The target is Mini-ribonuclease 3 from Eubacteriales.

Target sequence: MNCEELNLTLSCNEAKQLNPLVLAYIGDAAYEIFVRTYLLNKNINLNAHKLHVKGIKYVNAHAQSEYMKRLMDKISEEEIGIFKRGRNAKSPTVPKNANVTEYRMATGFETLLGYLHISGQKERLKEIFEFIIGEGEV

Starting nanobody, numbered sequentially along the chain: DVQLQESGGGLVQAGGSLRLSCAASGSFSDFEFMGWWRQAPGKEREFVARIDSGGETRLADSVKGRFTISIDSAENTLALQMNRLKPEDTAVYYCFAFSDSKYWGQGTQVTVSS

All structures and outcomes here are computed predictions, not laboratory measurements.

The first design changes S to G at position 99 and S to P at position 101, both in CDR3. In this variant, the predicted interaction with the target is greatly weakened. The two serines only graze target R87 and E77, so lost contacts hardly explain why no reliable pose emerges. Glycine loosens a backbone and proline restricts it, and either could disturb the loop. The starting nanobody remains the template, the sequence on which the next design is built.

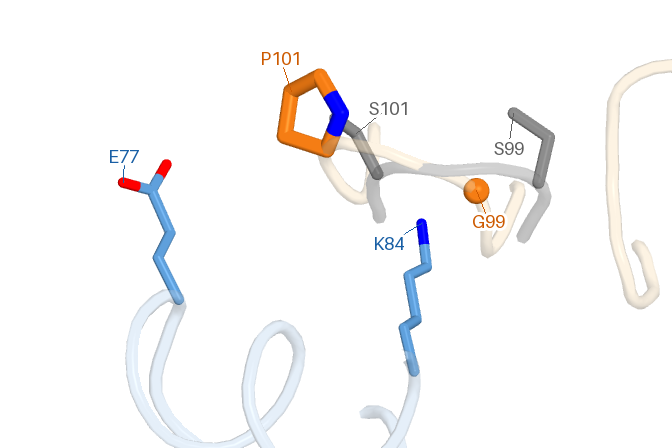
S to G at position 99 and S to P at position 101, with old side chains in gray, new ones in orange, and target E77 and K84 in blue. These views use one predicted model apiece and draw its polar contacts as dashes; only those that persist from model to model count as bonds in the text.

If F to W at position 33 in CDR1 and D to Q at position 52 in CDR2 are introduced, predicted binding is severely impaired. In the template, F33 rests against target K69 and M72, while D52 forms a salt bridge with the same lysine. The variant cannot be placed with confidence. The larger ring, the missing charge or both may be responsible, and neither substitution is kept.

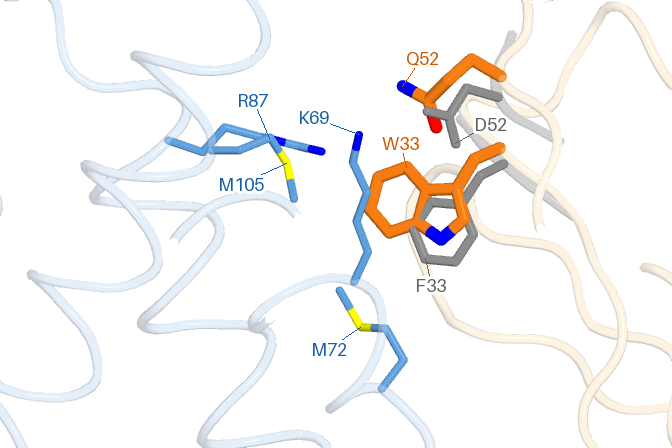
F to W at position 33 and D to Q at position 52, with target K69, M72, R87 and M105.

Relative to the template, F to D at position 33 with K to Y at position 102 in CDR3 gives a far poorer predicted binder. Binder K102 normally hydrogen bonds to the backbone of target M72 and I75 and lies against I80. Tyrosine cannot reproduce an ammonium group's several hydrogen bonds, and aspartate removes the nonpolar surface at 33. Either loss could account for the lack of a credible pose.

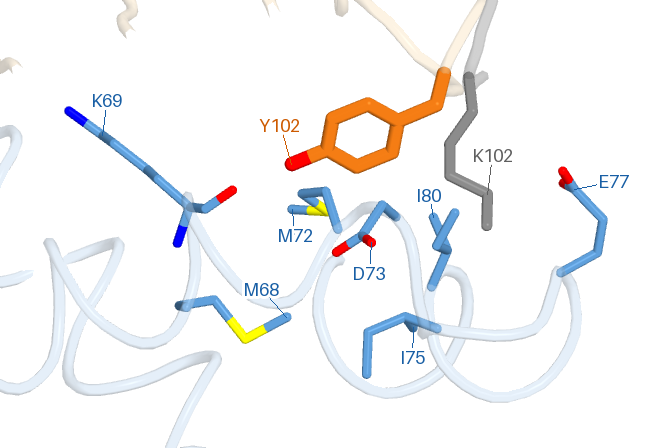
K to Y at position 102, laid onto the template's pose near target M72, D73, I75 and I80.

There is reason to expect that F to K at position 33, on its own, makes binding much weaker. Again no dependable pose is found, but here a single substitution is responsible. Lysine would put a positive charge beside target K69 and withdraw the ring that covers M72, which suggests that this site needs an uncharged, largely hydrophobic side chain.

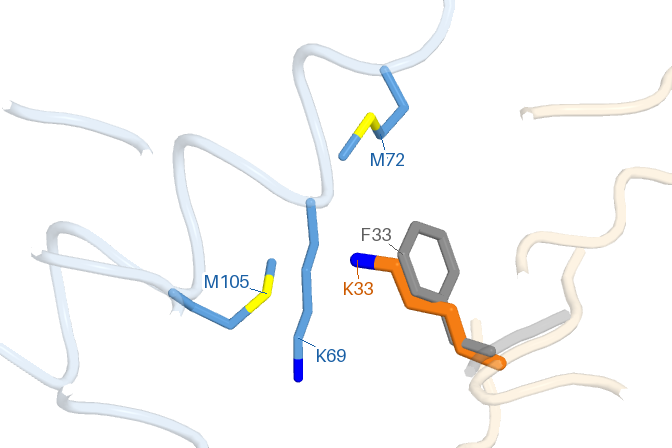
F to K at position 33, laid onto the template's pose with target K69, M72 and M105.

In the variant with F to L at position 33, the modelled interaction is strengthened. Leucine keeps the packing against target K69 and M72, and the surrounding contacts adjust. Binder W37 gains a hydrogen bond to target D73, F96 also meets D73, and F98 reaches target I75. Binder R50 no longer sits close to the like charge of target K69, although the contacts of binder R45 with target K74 and of binder F47 with target R70 disappear. A smaller hydrophobic residue may let the surfaces settle differently. This design becomes the template.

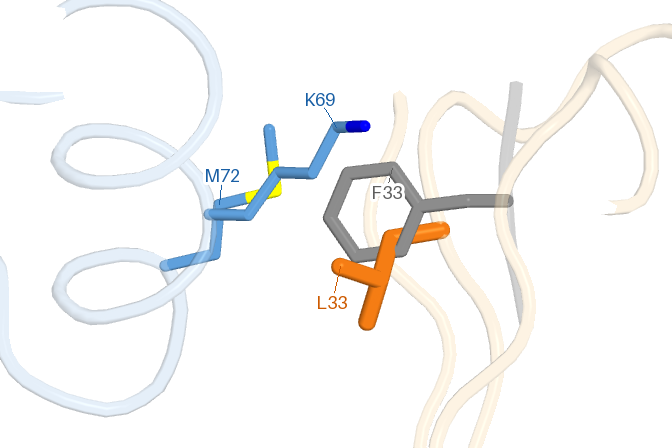
F to L at position 33, with target K69 and M72.

If S to E at position 99 is introduced, the prediction is impaired binding. In this template the serine just brushes target K84, and the glutamate finds no lasting partner. The contacts do not explain the decline, but they show that a nearby lysine is no guarantee of a salt bridge. The serine stays.

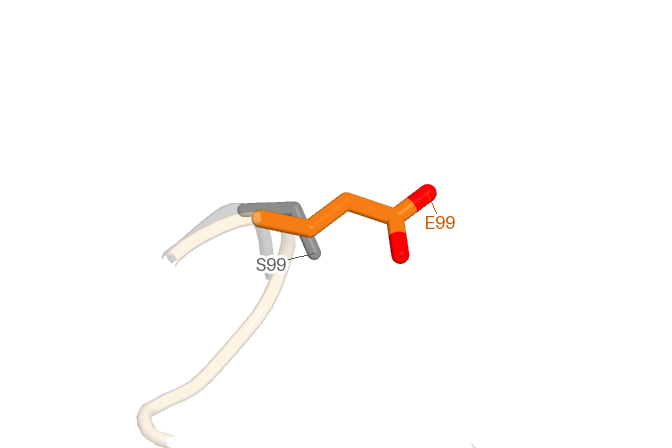
S to E at position 99, with no target residue close enough to be drawn.

Compared with the template, L to F at position 33 together with R to Y at position 50 in CDR2 yields a better predicted binder. The restored F33 covers target K69 and M72, as leucine does. Binder R50 lies against K69 with its charge near target R70, whereas tyrosine contacts E66, K69 and R70 and hydrogen bonds to E66 and R70. Replacing a repelled cation with a neutral ring plausibly helps, though the two substitutions are not tested separately here. In the binder's framework, R45 and F47 recover their contacts, and R45 adds a salt bridge to target D73, while a few CDR3 contacts lapse. Both substitutions enter the template.

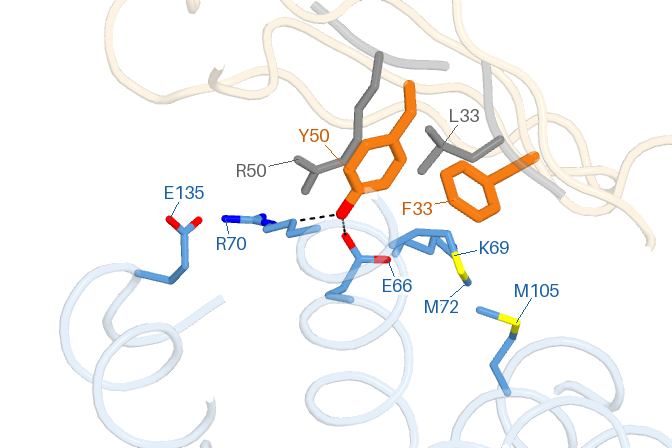
R to Y at position 50 and L to F at position 33, with target E66, K69, R70 and M72.

Y to F at position 50 and R to G at position 58, both in CDR2, are expected to make binding stronger. F50 still lies against target E66 and K69 but gives up the tyrosine's hydrogen bonds and its contact with R70. Glycine scarcely reaches E66, forfeiting the arginine's salt bridge there and its hydrogen bond to target H62. Meanwhile, binder E56 picks up a hydrogen bond to H62, and binder W37 settles against target R70. Exposed polar bonds compete with water, so those lost may be worth less than the new fit. The pair is carried forward, with the credit shared.

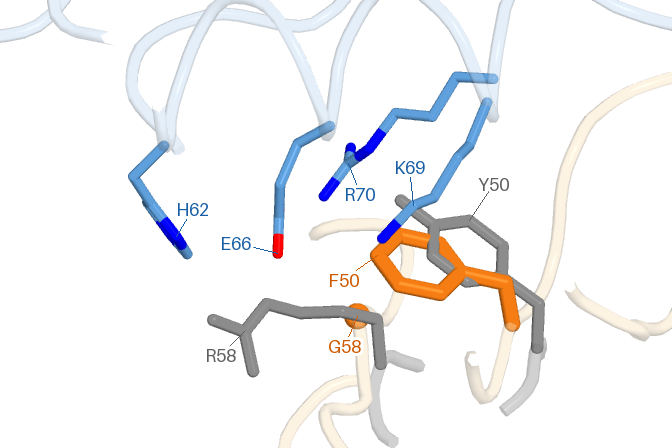
Y to F at position 50 and R to G at position 58, with target H62, E66, K69 and R70.

With F to W at position 98 in CDR3, the computed interaction is greatly weakened. Phenylalanine occupies a hydrophobic patch formed by target M72, I80 and F83. Tryptophan keeps M72 and F83 but leaves I80 and extends to K84 and R87. Binder E32 also loses target M105, and binder S99 loses a backbone hydrogen bond to R87. The larger ring seems to fit the patch poorly and unsettle its neighbours, so the template keeps F98.

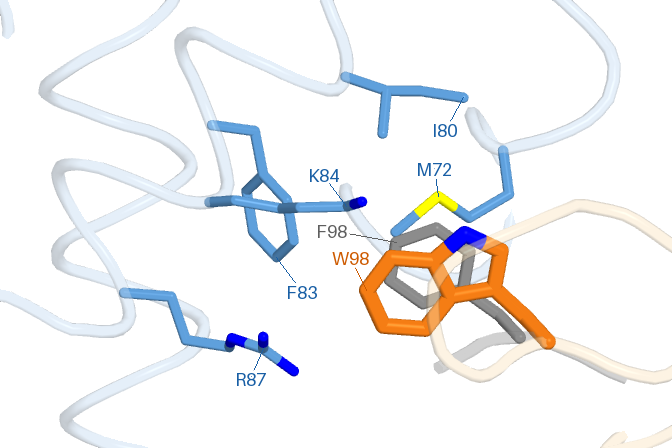
F to W at position 98, with target M72, I80, F83, K84 and R87.

If F to D at position 33 is combined with E to H at position 56 in CDR2, predicted binding suffers badly. Binder E56 hydrogen bonds to target H62 but sits near the acidic E66 and E102, so removing its charge could bring some relief. The variant, however, has no convincing pose. That fits the earlier designs with a charge at position 33, and leaves the histidine's own effect unknown.

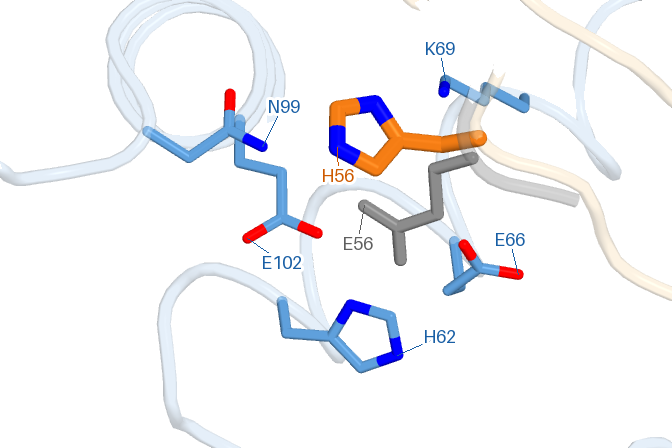
E to H at position 56, with target H62, E66 and E102.

Relative to the template, D to L at position 52 with E to N at position 56 makes a much poorer binder in the model. Leucine still touches target K69 but cannot form the aspartate's salt bridge. Asparagine loses the hydrogen bond to target H62 and only skims N99. Light contact apparently does not replace these polar links, though their individual costs cannot be separated. Both substitutions are dropped.

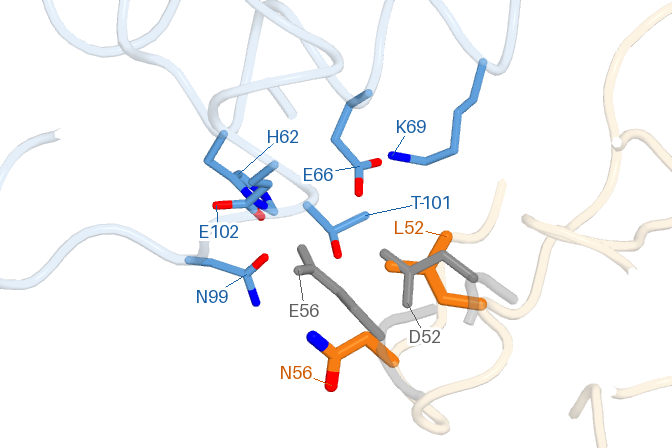
D to L at position 52 and E to N at position 56, with target H62, E66, K69 and N99.

There is reason to expect much weaker binding from F to M at position 33 with F to Y at position 98. Methionine preserves the contacts with target K69 and M72. Tyrosine keeps M72 and I80 and hydrogen bonds to target K84, but loses F83. Binder E56 switches from target H62 to K69, and binder S99 from target R87 to K84. As with tryptophan, incomplete coverage of the hydrophobic patch is a plausible cause, although methionine may contribute. The template is unchanged.

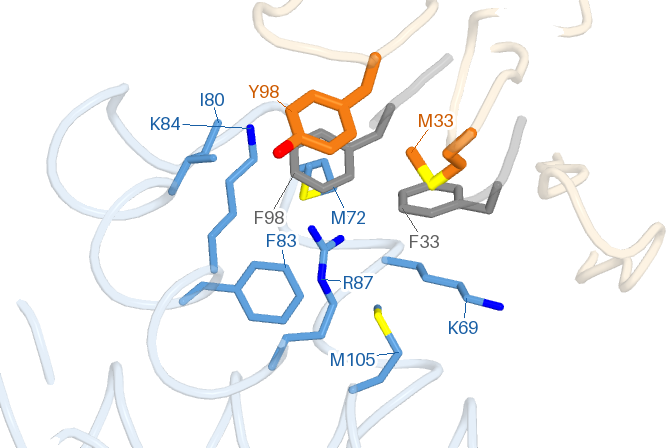
F to Y at position 98 and F to M at position 33, with target K69, M72, I80, F83 and K84.

In the design with F to K at position 50 and F to I at position 96 in CDR3, the predicted interaction is sharply weakened. The template's F50 lies across target E66 and K69, and its F96 helps cover target M72. The variant has no trustworthy pose. Lysine would return a positive charge to the vicinity of K69 and R70, while the shorter, branched isoleucine might fall short of M72.

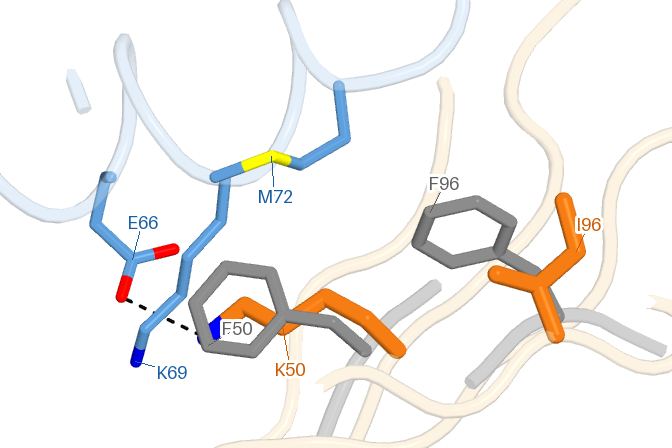
F to K at position 50 and F to I at position 96, with target E66, K69 and M72.

If F to Y at position 33 and S to H at position 53 in CDR2 are introduced, predicted binding is about the same. Tyrosine stays against target K69 and hydrogen bonds to its backbone, perhaps offsetting the lost packing with M72. The serine makes only glancing contact with target T101, and histidine holds no steady contact at all. The pair is tolerated but not adopted.

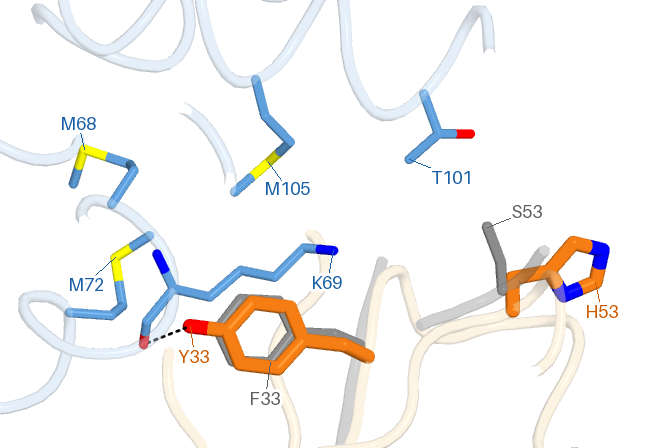
F to Y at position 33 and S to H at position 53, with target K69, M72 and T101.

Against the template, F to R at position 50 with K to M at position 102 produces a far poorer predicted binder. Binder K102 donates hydrogen bonds to the backbone of target M72, D73 and I75, where a helix ends. Methionine can mimic the lysine's nonpolar stem but cannot make those bonds, and arginine brings back a cation near target R70. No reliable pose results. Earlier templates do dock with R50, which casts suspicion on the methionine without isolating it.

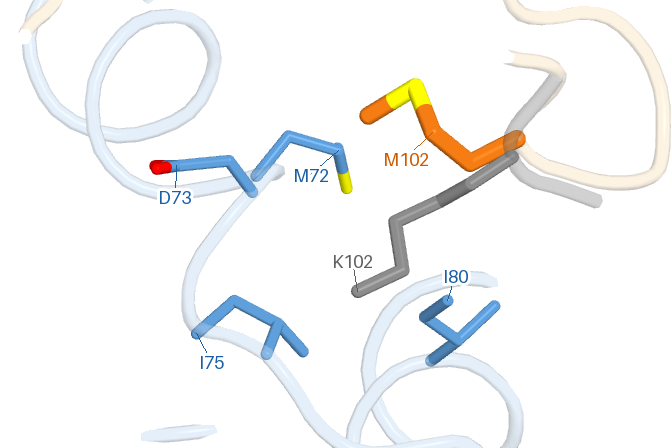
K to M at position 102, laid onto the template's pose with target M72, D73, I75 and I80.

D to Y at position 52 and G to Y at position 58 are expected to make binding far weaker. The salt bridge to target K69 vanishes and the nanobody shifts. Y52 now meets target R87, while Y58 hydrogen bonds to R87 and lies against K69, T101 and M105. Binder E32 loses its salt bridge to R87, and binder F33 leaves K69 and reaches target I80. The two bulky rings seem to gain their contacts at the expense of a better arrangement, and neither is retained.

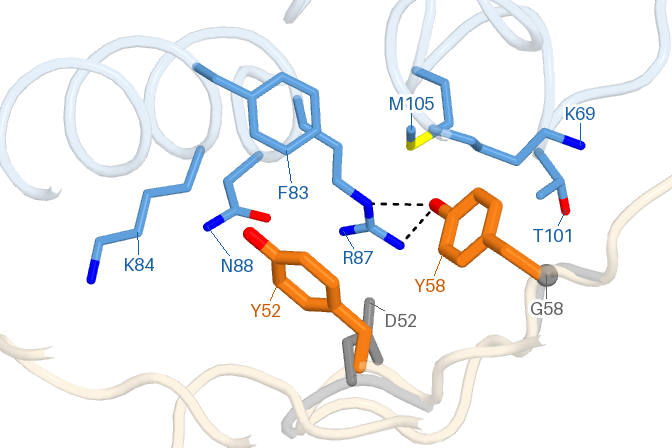
D to Y at position 52 and G to Y at position 58, with the template laid onto the new pose near target K69, R87, T101 and M105.

The best design overall is the template that carries F50 and G58. It differs from the start only by R to F at position 50 and R to G at position 58, and is predicted to bind far better.

Its sequence: DVQLQESGGGLVQAGGSLRLSCAASGSFSDFEFMGWWRQAPGKEREFVAFIDSGGETGLADSVKGRFTISIDSAENTLALQMNRLKPEDTAVYYCFAFSDSKYWGQGTQVTVSS

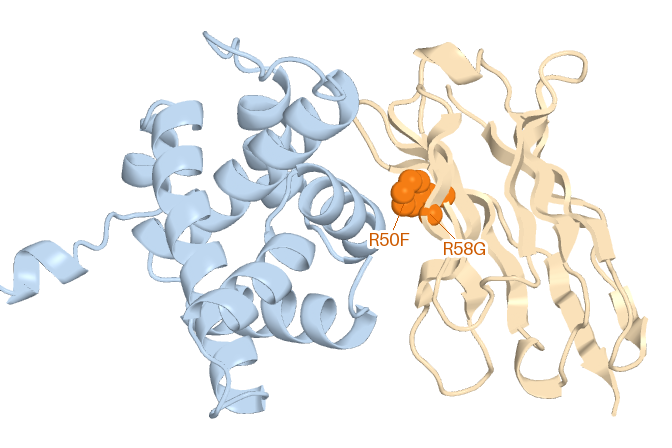
The whole final complex, with the target in pale blue, the binder in pale orange and the side chains that differ from the start as orange spheres.

The predictions favor a binder that surrounds target M72 with hydrophobic side chains at positions 33, 96 and 98. Phenylalanine suits 98 best among the rings tried, reaching target I80 and F83 as well. Position 33 accepts phenylalanine, leucine or tyrosine. Beside target E66, K69 and R70, the preferred combination is a neutral aromatic ring at 50 with glycine at 58.

Around this core, the favored design pairs binder D52 with target K69, and binder E32 and D100 with target R87. Binder E56 hydrogen bonds to target H62, and binder K102 to the target's backbone at M72, D73 and I75. Framework residues W37, R45, F47 and W104 line target R70, D73 and K74, though no substitution tests them.

The predictions argue against a charge at 33, a cation at 50, a larger ring at 98 and glutamate at 99. On the less certain evidence of paired substitutions, they also discourage giving up D52 or K102, crowding 52 and 58 with bulky rings, and placing glycine and proline at 99 and 101.